# A nanobody against the glycerol operon regulatory protein

The starting design is a nanobody that sits across a group of helices and the adjoining loops of a glycerol operon regulatory protein from the Terrabacteria group. All structures and binding effects here are model predictions, not experimental findings.

Target: MSNGVEAGRDGALIRSVDRAVAILDVLAVGGWKAGAEVARELGVHRSTALRLLATLERHGLVERDRRTAKYRLGGRLVQLASAVRGEADLRLAARPVCEALARTVSETVTLDVLDGDEIVPVEQALGSTSVVSVNWLGTRSPAHCAASGKVILAFGPEAIRSRFLTRPLERRTSRTIVDRAQLESQLDAALAAGYAHTTEELEVGLSAIAAPVRAPGGDVVAALDVSGPAHRFGDESLRELVARTREAADDLSRRLGYRPQARARDVPKT

Starting nanobody: QVQLQESGGGLVQAGGSLRLSCAASGNTFRIFNMGWYRQAPGKEREFVAAIFSSGRTLYADSVKGRFTISRDNAKNTVYLQMNSLKPEDTAVYYCASLSYDYWGQGTQVTVSS

Here is the predicted structure of the unmutated complex.
């Protein structure tokens, strides 16, 4: 067999496929983008970008807002992600836990993972008090302003935490922590407390609590997040929300096969 | 996986000092972030102090200025120096690995008035 097989494997890219993937990367930064903006970022004609976007939309990989004609990543990507072996097991275990917690606390519950510098919800359950049906699935949020991001950074590998802290920290609100030393202090506090709590750091009016979800080896691979209007996260409600969220995260960890070495009846609290 | 063994507890008069030790064995790269917690009879377990892989420390308000956490990496041992002890410090003290949720068996500290 000649090098023709190897050249076929290492040689030319199929341009339309390469461009379609590039569109997904452009949209992965979050938010809604106009077709002209996508064309500019790809360096292609507008008609070429619109044809690619239409194809991706047909397959659910891109979502188009009919009112504004803008585009973002589509929900099919979340379904495809669940077929990745480790994540599929995580999603299957998480769904009943998220649903039960959402019923108990009446707030939105997500299972969040870290992808690069961003938090991505991969499961969601809505609470009965959710006034707006927000679909967080597959949205991307900067890790430093999300409770789940703080948990994963605090409990995760030191290399990932250190690398993240060398990058500029995006300001989302006046309350977003953009000072490196202050963020490190908050991550230390999350480690000591066993959870993270954010108030209006991602969006004005939004509060969240998150707790770590562990794989069988004890590594934190995800965070269970409870989010809702900040006014419902007051002192008395907060204590109950923290307890329920940590209990559910422990339950999910056990379902994933995590076995603590010595079962601690009195888990650390703030 | 990881074994945590506390020592150094005991009975001491108010105003006195004790030094607690927590020796780790097993998979020692999992002990980079360590803490001390305590539980008095009839009360919930509470945070006392932590030392992080960076060398930074964190203290509960109730012990700031009186307690000092430190580490000897060569011995895989974390220490809690407790000075100016008060009867309110009476509790079982637990050493923990924060990142991996490992706990020691606890050591009793009793401060008499």
């Amino acid at each position: 067999m000649s090098n023709g097989v190897e050249a076929g494997r290492d040689g030319a890219l199929i341009r339309s496929v390469d461009r379609a993937v590039a569109i997904l990367d452009v949209l992965a930064v979050g938010g809604w983008k106009a077709g002209a903006e996508v064309a500019r970022e790809l360096g292609v004609h507008r008609s070429t970008a619109l044809r690619l976007l239409a194809t991706l939309e047909r397959h659910g990989l891109v979502e188009r807002d009919r009112r504004t004609a803008k585009y973002r990543l589509g929900g099919r990507l979340v379904q495809l992600a669940s077929a990745v072996r480790g994540e599929a097991d995580l999603r299957l275990a998480a769904r009943p836990v998220c649903e039960a917690l959402a019923r108990t606390v009446s707030e939105t519950v997500t299972l969040d993972v870290l992808d690069g510098d961003e938090i991505v919800p991969v499961e969601q359950a809505l609470g009965s008090t959710s006034v707006v049906s927000v679909n967080w699935l597959g949205t991307r949020s900067p890790a430093h302003c999300a409770a789940s991001g703080k948990v994963i950074l605090a409990f995760g590998p030191e290399a990932i935490r250190s690398r993240f802290l060398t990058r500029p920290l995006e300001r989302r609100t006046s309350r977003t922590i953009v000072d490196r030393a202050q963020l490190e202090s908050q991550l230390d506090a999350a480690l000591a407390a066993g959870y993270a709590h954010t108030t209006e750091e991602l969006e004005v009016g939004l509060s969240a609590i998150a707790a770590p979800v562990r794989a069988p080896g004890g590594d934190v691979v995800a965070a269970l997040d409870v989010s809702g209007p900040a006014h419902r996260f007051g002192d008395e409600s907060l204590r109950e929300l923290v307890a329920r969220t940590r209990e559910a995260a422990d339950d999910l960890s056990r379902r994933l096969g995590y076995r603590p070495q010595a079962r601690a009846r009195d888990v650390p609290k703030t | 996986q990881v074994q945590l063994q506390e020592s150094g507890g005991g009975l001491v008069q108010a105003g006195g000092s004790l030094r607690l030790s927590c020796a780790a064995s097993g998979n020692t790269f999992r002990i980079f972030n360590m803490g001390w917690y305590r539980q008095a009879p009839g009360k919930e377990r509470e945070f006392v102090a932590a030392i992080f892989s960076s060398g930074r420390t964190l203290y509960a308000d109730s012990v700031k200025g009186r307690f000092t956490i430190s580490r000897d990496n060569a011995k895989n041992t974390v220490y809690l120096q407790m000075n100016s002890l008060k009867p309110e410090d009476t509790a079982v003290y637990y050493c923990a690995s924060l990142s991996y949720d490992y706990w020691g068996q606890g050591t009793q500290v009793t401060v008499s008035s």

Numbering runs sequentially along each chain, without an antibody scheme. The binder's Asn33, Phe52 and Leu98 gather around target Leu191, while framework residues Tyr37 and Phe47 meet target Ala192. CDR2 faces an acidic patch, with Ser53 hydrogen bonding to Glu158 and Arg56 forming salt bridges to Glu184 and Asp188. CDR3 reaches target Arg214 and the loop at Gly218 and Asp219.

Each variant is built on, and compared with, the best design so far, called the template.

## Phe52Tyr

The Phe52Tyr variant looks like a step backward in predicted binding. In CDR2, Phe52 rests against target Asp188 and Leu191. Tyrosine keeps that packing and adds a hydrogen bond to the Asp188 backbone, so the contacts alone do not explain the loss. Shielding a hydroxyl from water may cost more than the new bond repays.

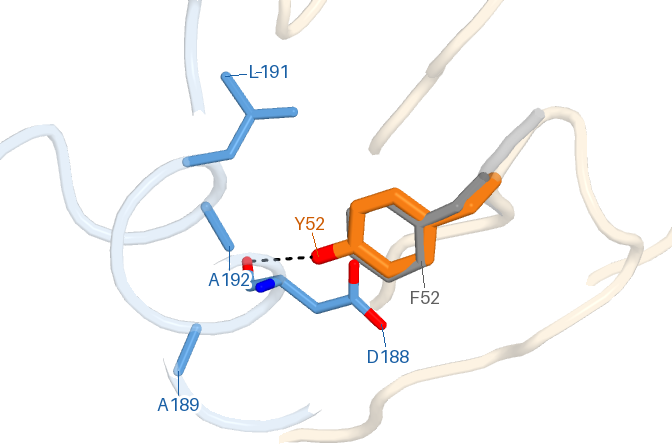
Phe52Tyr beside target Asp188, Leu191 and Ala192, with the old side chain gray, the new one orange and target residues blue. The close-ups each come from a single predicted structure, whose polar contacts are dashed; some don't hold up in repeat predictions, and the text doesn't count them.

## Phe52Leu, Tyr100Phe and Asp101Ser

With Phe52Leu, Tyr100Phe and Asp101Ser together, binding is expected to fall far below the template's. The model finds no reliable placement for the nanobody. Leucine removes the ring over target Asp188 and Leu191, phenylalanine removes the hydroxyl that bonds to target Asp219, and serine replaces an acid that only grazes target Arg214 and Tyr258. This variant cannot separate their effects.

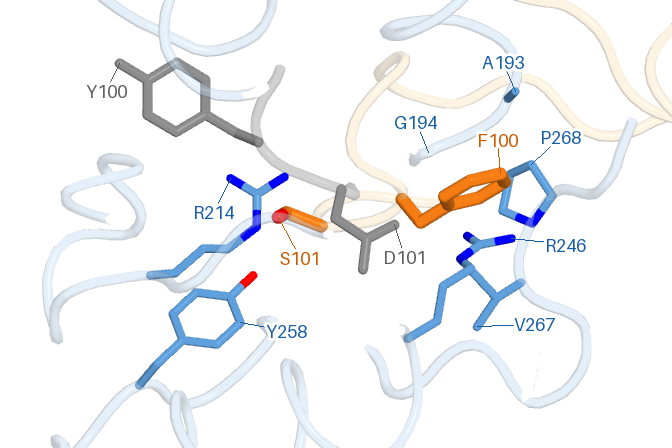
Tyr100Phe and Asp101Ser laid onto the template's pose, near target Arg214 and Tyr258.

## Asn33Trp, Tyr100Phe and Tyr102Met

On this prediction, Asn33Trp, Tyr100Phe and Tyr102Met would make binding much weaker. The pose becomes uncertain. Asn33 in CDR1 lies against target Leu191, where a far larger tryptophan may not fit, and Tyr102 in CDR3 leans on target Gln261. Tyr100Phe is shared with the previous variant, which makes it a suspect without establishing a cause.

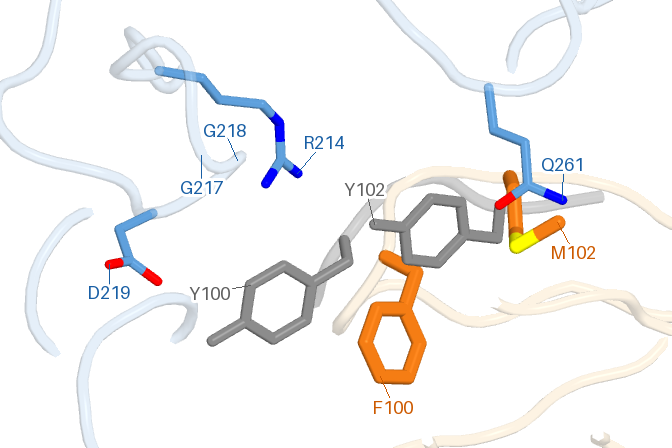
Tyr100Phe and Tyr102Met laid onto the template's pose, with target Gly218, Asp219 and Gln261.

## Arg56Tyr

Arg56Tyr looks like a large setback in the model, leaving no trustworthy pose. The binder's Arg56 lies along target Glu184 and pairs its positive charge with both Glu184 and Asp188. Tyrosine can donate a hydrogen bond but is neutral, so the missing salt bridges are the likely cause.

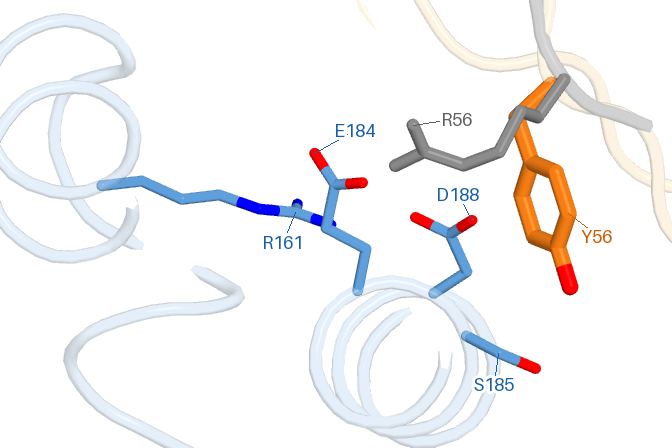
Arg56Tyr laid onto the template's pose, beside target Arg161, Glu184 and Asp188.

## Asn33Val, Leu58Gln and Leu98Ile

Once Asn33Val, Leu58Gln and Leu98Ile are combined, binding is expected to drop sharply. No clear binding mode remains. The binder's Asn33 and Leu98 both contact target Leu191, and their replacements branch close to the backbone, which could spoil that fit. Leu58 in CDR2, which skims target Asp188, Ala189 and Ala192, becomes polar. Any of these changes could contribute.

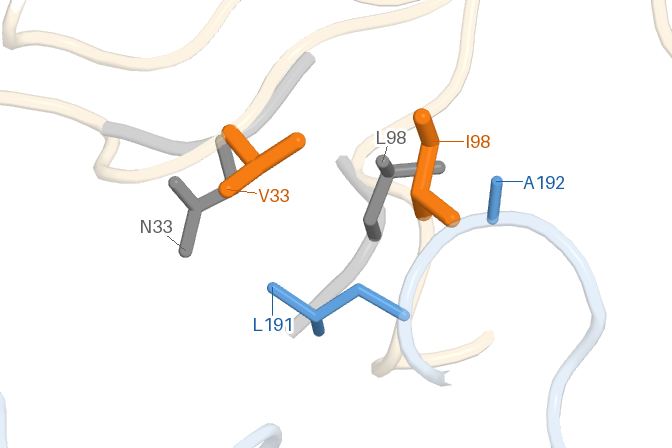
Leu98Ile and Asn33Val laid onto the template's pose, next to target Leu191 and Ala192.

## Tyr100Phe

By this prediction, Tyr100Phe alone would weaken binding greatly. The binder's Tyr100 covers target Gly218 and Asp219, hydrogen bonds to Asp219, and uses its backbone to bond to Tyr258. Removing just the hydroxyl leaves the pose unresolved, suggesting that this template needs a polar tip on the ring. The change could account for both earlier results that include it, although their other changes are not thereby shown to be harmless.

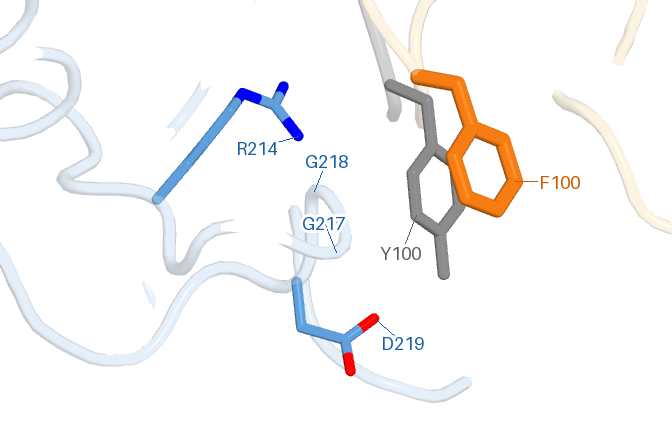
Tyr100Phe near target Arg214, Gly218 and Asp219.

## Arg56Phe

The Arg56Phe variant looks like a major step backward computationally. Again the nanobody has no dependable placement. Phenylalanine offers neither charge nor hydrogen bonding to target Glu184 and Asp188. Together with the tyrosine result, this suggests that a neutral ring is a poor substitute for a flexible, positive side chain on this acidic helix face.

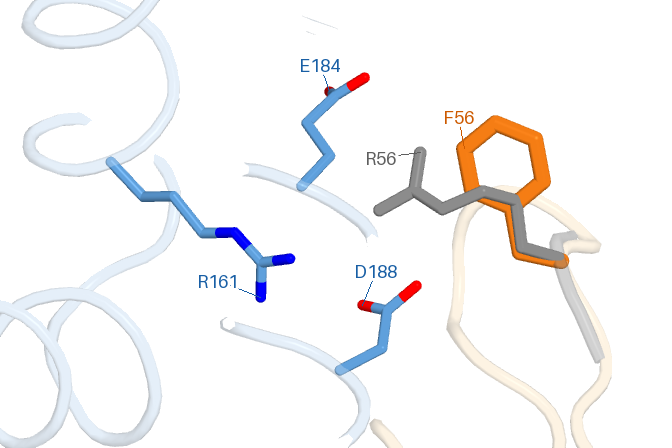
Arg56Phe laid onto the template's pose, facing target Arg161, Glu184 and Asp188.

## Ser99Gly

With Ser99Gly, binding is expected to decrease relative to the template. This CDR3 position bonds to target Arg214 through its backbone, and glycine preserves that bond. The pose shifts, however: binder Leu58 settles against target Ala189, while Ser53 loses its bond to target Glu158 and Tyr100 stops packing against target Asp219. Without a side chain here, the loop may be too loose to hold its position.

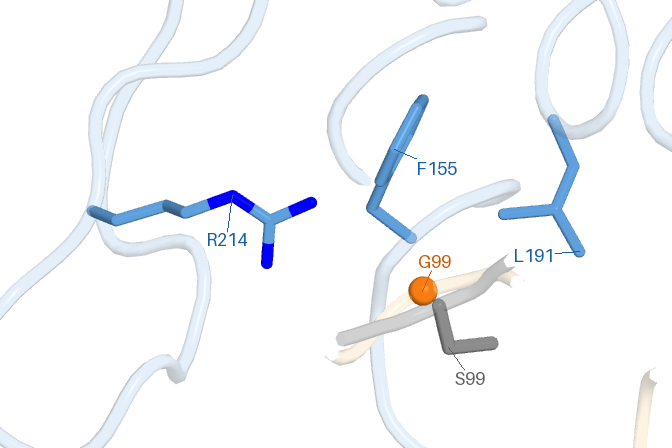
Ser99Gly among target Phe155, Leu191 and Arg214.

## Leu98Tyr

On this prediction, Leu98Tyr would make binding far weaker. The binder's Leu98 meets target Leu191 in a hydrophobic contact, and with tyrosine the model cannot settle on a pose. A longer, rigid side chain with a polar end probably fits badly where leucine nestles against leucine.

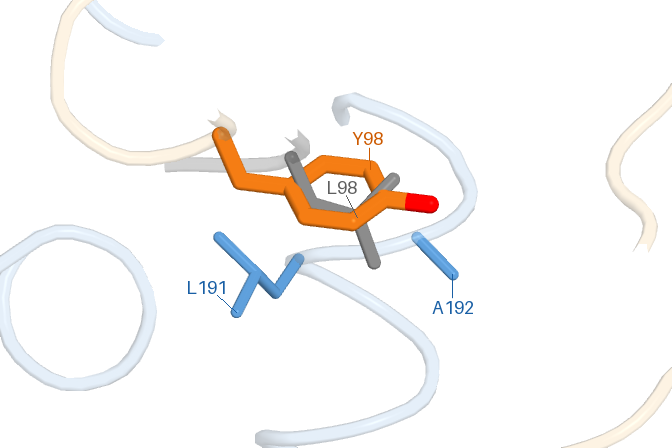
Leu98Tyr beside target Leu191 and Ala192.

## Phe29Ser

Phe29Ser looks like an improvement in predicted binding, and the variant becomes the template. Neither side chain at this CDR1 position makes lasting contact with the target, so the contacts offer no explanation. Replacing a bulky ring with a small polar group may act indirectly, through the shape of the loop.

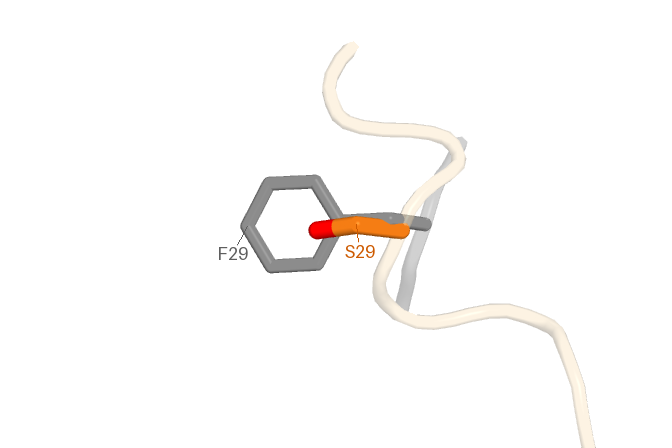
Phe29Ser, with no target residue close enough to be drawn.

## Ser99Thr

Once Ser99Thr is added, binding is expected to increase, and the template now carries it alongside Phe29Ser. Threonine keeps the backbone bond to target Arg214 and gains packing against target Phe155. A salt bridge also appears between binder Glu44 and target Arg239. The order of glycine, serine and threonine suggests that a small branched side chain both fills space and steadies CDR3.

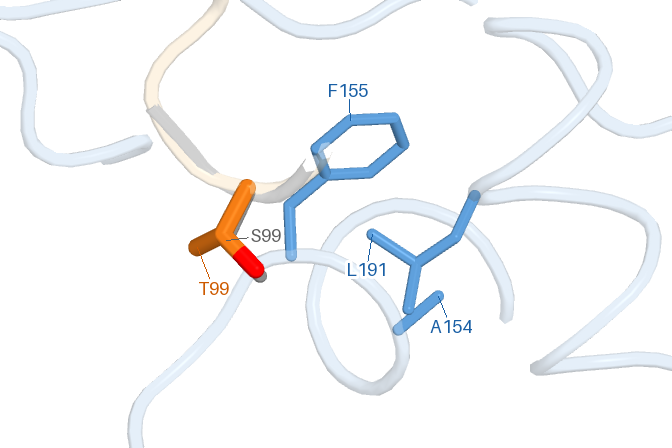
Ser99Thr near target Ala154, Phe155 and Leu191.

## Phe52Leu, Leu98Tyr and Tyr100Asn

According to the prediction, Phe52Leu, Leu98Tyr and Tyr100Asn would make binding much weaker. No convincing pose emerges. The first two alter the binder's packing around target Leu191, and the third removes the ring lying on target Gly218 and Asp219. Leu98Tyr is disruptive alone on the starting design, so little can be concluded about its companions.

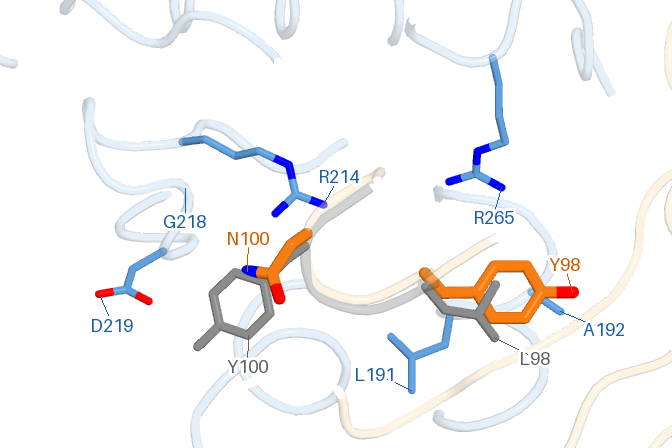
Leu98Tyr and Tyr100Asn laid onto the template's pose, with target Leu191, Ala192, Gly218 and Asp219.

## Arg30Asn, Tyr100Lys and Asp101Glu

The Arg30Asn, Tyr100Lys and Asp101Glu variant looks like a large loss in the model, with its placement left in doubt. In this template, Arg30 of CDR1 bonds to the backbone of target Gly217 and forms a salt bridge with Asp219, which binder Tyr100 also contacts. Lysine could in principle pair with that acid, but it lacks tyrosine's flat packing surface. Glutamate lengthens a side chain at the fringe of the interface. The individual effects are unresolved.

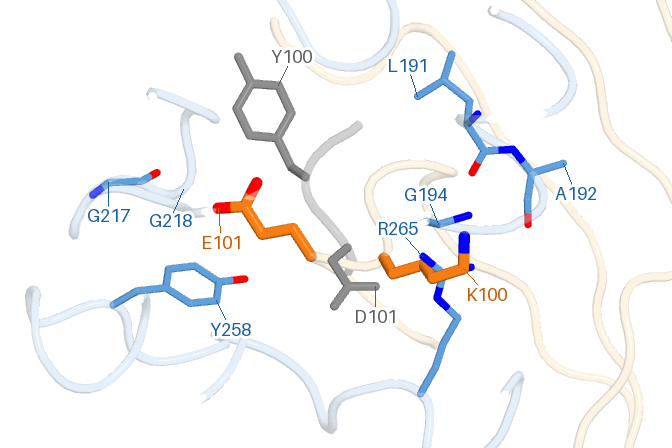
Tyr100Lys and Asp101Glu laid onto the template's pose, near target Gly217, Gly218 and Tyr258.

## Arg30Gln, Phe32Lys and Tyr102Leu

With Arg30Gln, Phe32Lys and Tyr102Leu, binding is expected to increase, and all three pass into the template. Gln30 gives up arginine's bonds to target Gly217 and Asp219, binder position 32 has no persistent contact before or after, and Leu102 only brushes target Gln261. The pose shifts, costing binder Val2 its backbone bond to Gln261 and Tyr100 its packing against Asp219.

These losses do not explain the gain, and no single change can take the credit. They do suggest that the Arg30 salt bridge is dispensable in this setting.

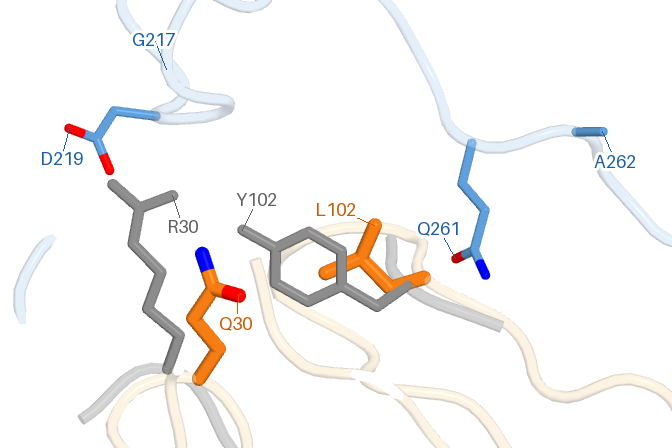
Tyr102Leu and Arg30Gln with target Gly217, Asp219 and Gln261.

## Ser53Glu

On this prediction, Ser53Glu would leave binding about the same, so the template keeps serine. The binder's Ser53 hydrogen bonds to target Glu158. Glutamate packs against that residue instead, bringing like charges close together. The added contact may offset the repulsion and the lost bond.

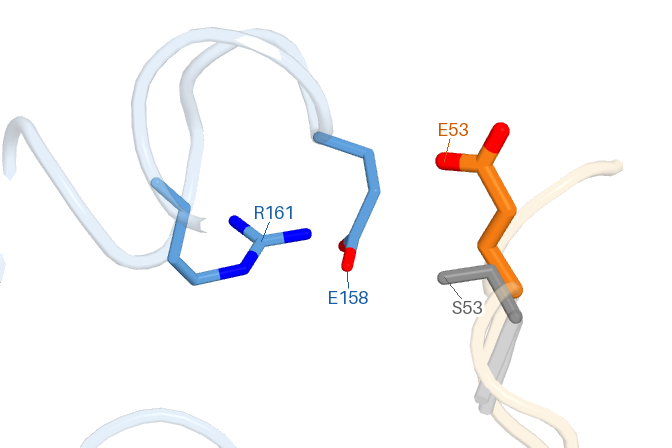
Ser53Glu beside target Glu158 and Arg161.

## Ser53Asp, Leu98Glu and Leu102Arg

Ser53Asp, Leu98Glu and Leu102Arg together look like a severe step backward in predicted binding. The model no longer places the nanobody reliably. Aspartate puts an acid near target Glu158, glutamate puts a charge against hydrophobic target Leu191, and arginine replaces a side chain that scarcely reaches target Gln261. Burying a charge at binder position 98 is a plausible cause, but it is not tested alone.

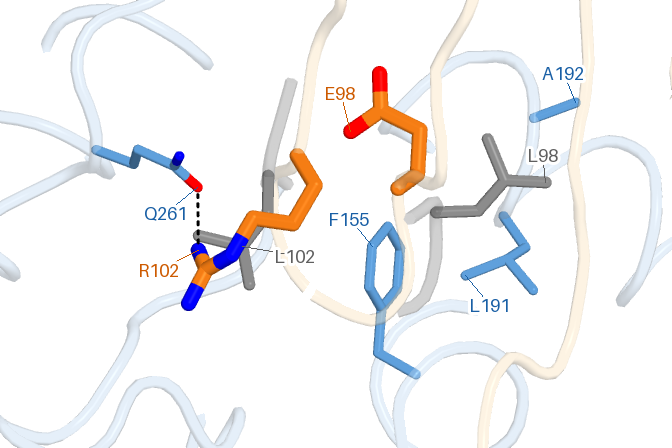
Leu98Glu and Leu102Arg near target Phe155, Leu191 and Gln261.

## Tyr100Asp

With Tyr100Asp, binding is expected to decrease relative to the template. Here the binder's Tyr100 packs only against target Gly218. Aspartate loses that contact and makes just glancing approaches to target Arg214 and Tyr258 as the pose shifts. A short acid probably cannot cover the loop as the ring does, and it may be repelled by target Asp219.

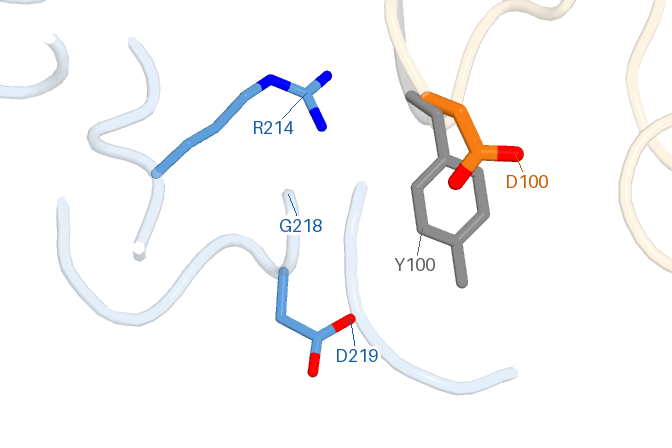
Tyr100Asp near target Arg214, Gly218 and Asp219.

## The final design

The best design overall carries Phe29Ser, Arg30Gln, Phe32Lys, Ser99Thr and Tyr102Leu. It is predicted to bind far better than the starting nanobody, and its interface is modelled with confidence.

Final nanobody: QVQLQESGGGLVQAGGSLRLSCAASGNTSQIKNMGWYRQAPGKEREFVAAIFSSGRTLYADSVKGRFTISRDNAKNTVYLQMNSLKPEDTAVYYCASLTYDLWGQGTQVTVSS

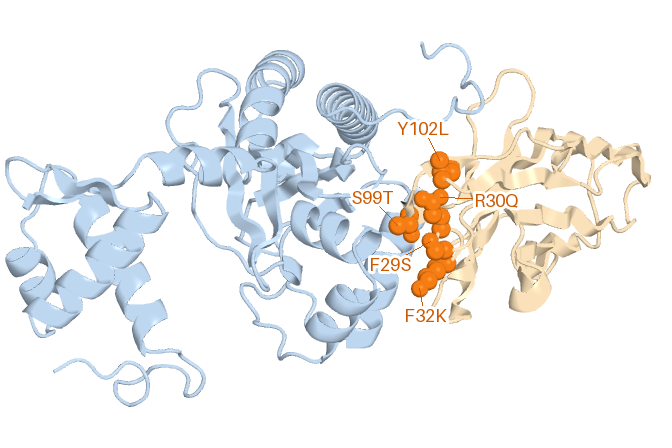
The whole final complex, with the target pale blue, the binder pale orange and side chains that differ from the start shown as orange spheres.

## What this target wants from a binder

The predictions favor close packing around target Leu191 and Ala192. The binder supplies it with Leu98, Phe52, Asn33 and Phe47, while Tyr37 bonds to the Ala192 backbone. Leucine at 98 and phenylalanine at 52 are each preferred to tyrosine. Asn33 is changed only in combinations, and Tyr37 and Phe47 are untested.

The target's Glu184 and Asp188 favor a positive partner, binder Arg56. Nearby, binder position 53 tolerates either serine or glutamate opposite Glu158. In CDR3, the predictions favor threonine at 99, touching target Phe155 while bonding through its backbone to Arg214, and tyrosine at 100, lying on target Gly218.

The changes to avoid are neutral rings at binder position 56, tyrosine at 52 or 98, glycine at 99, and phenylalanine or aspartate at 100. Binder positions 29, 30, 32 and 102 have more freedom, and predicted binding improves with replacements there that add no contact with the target.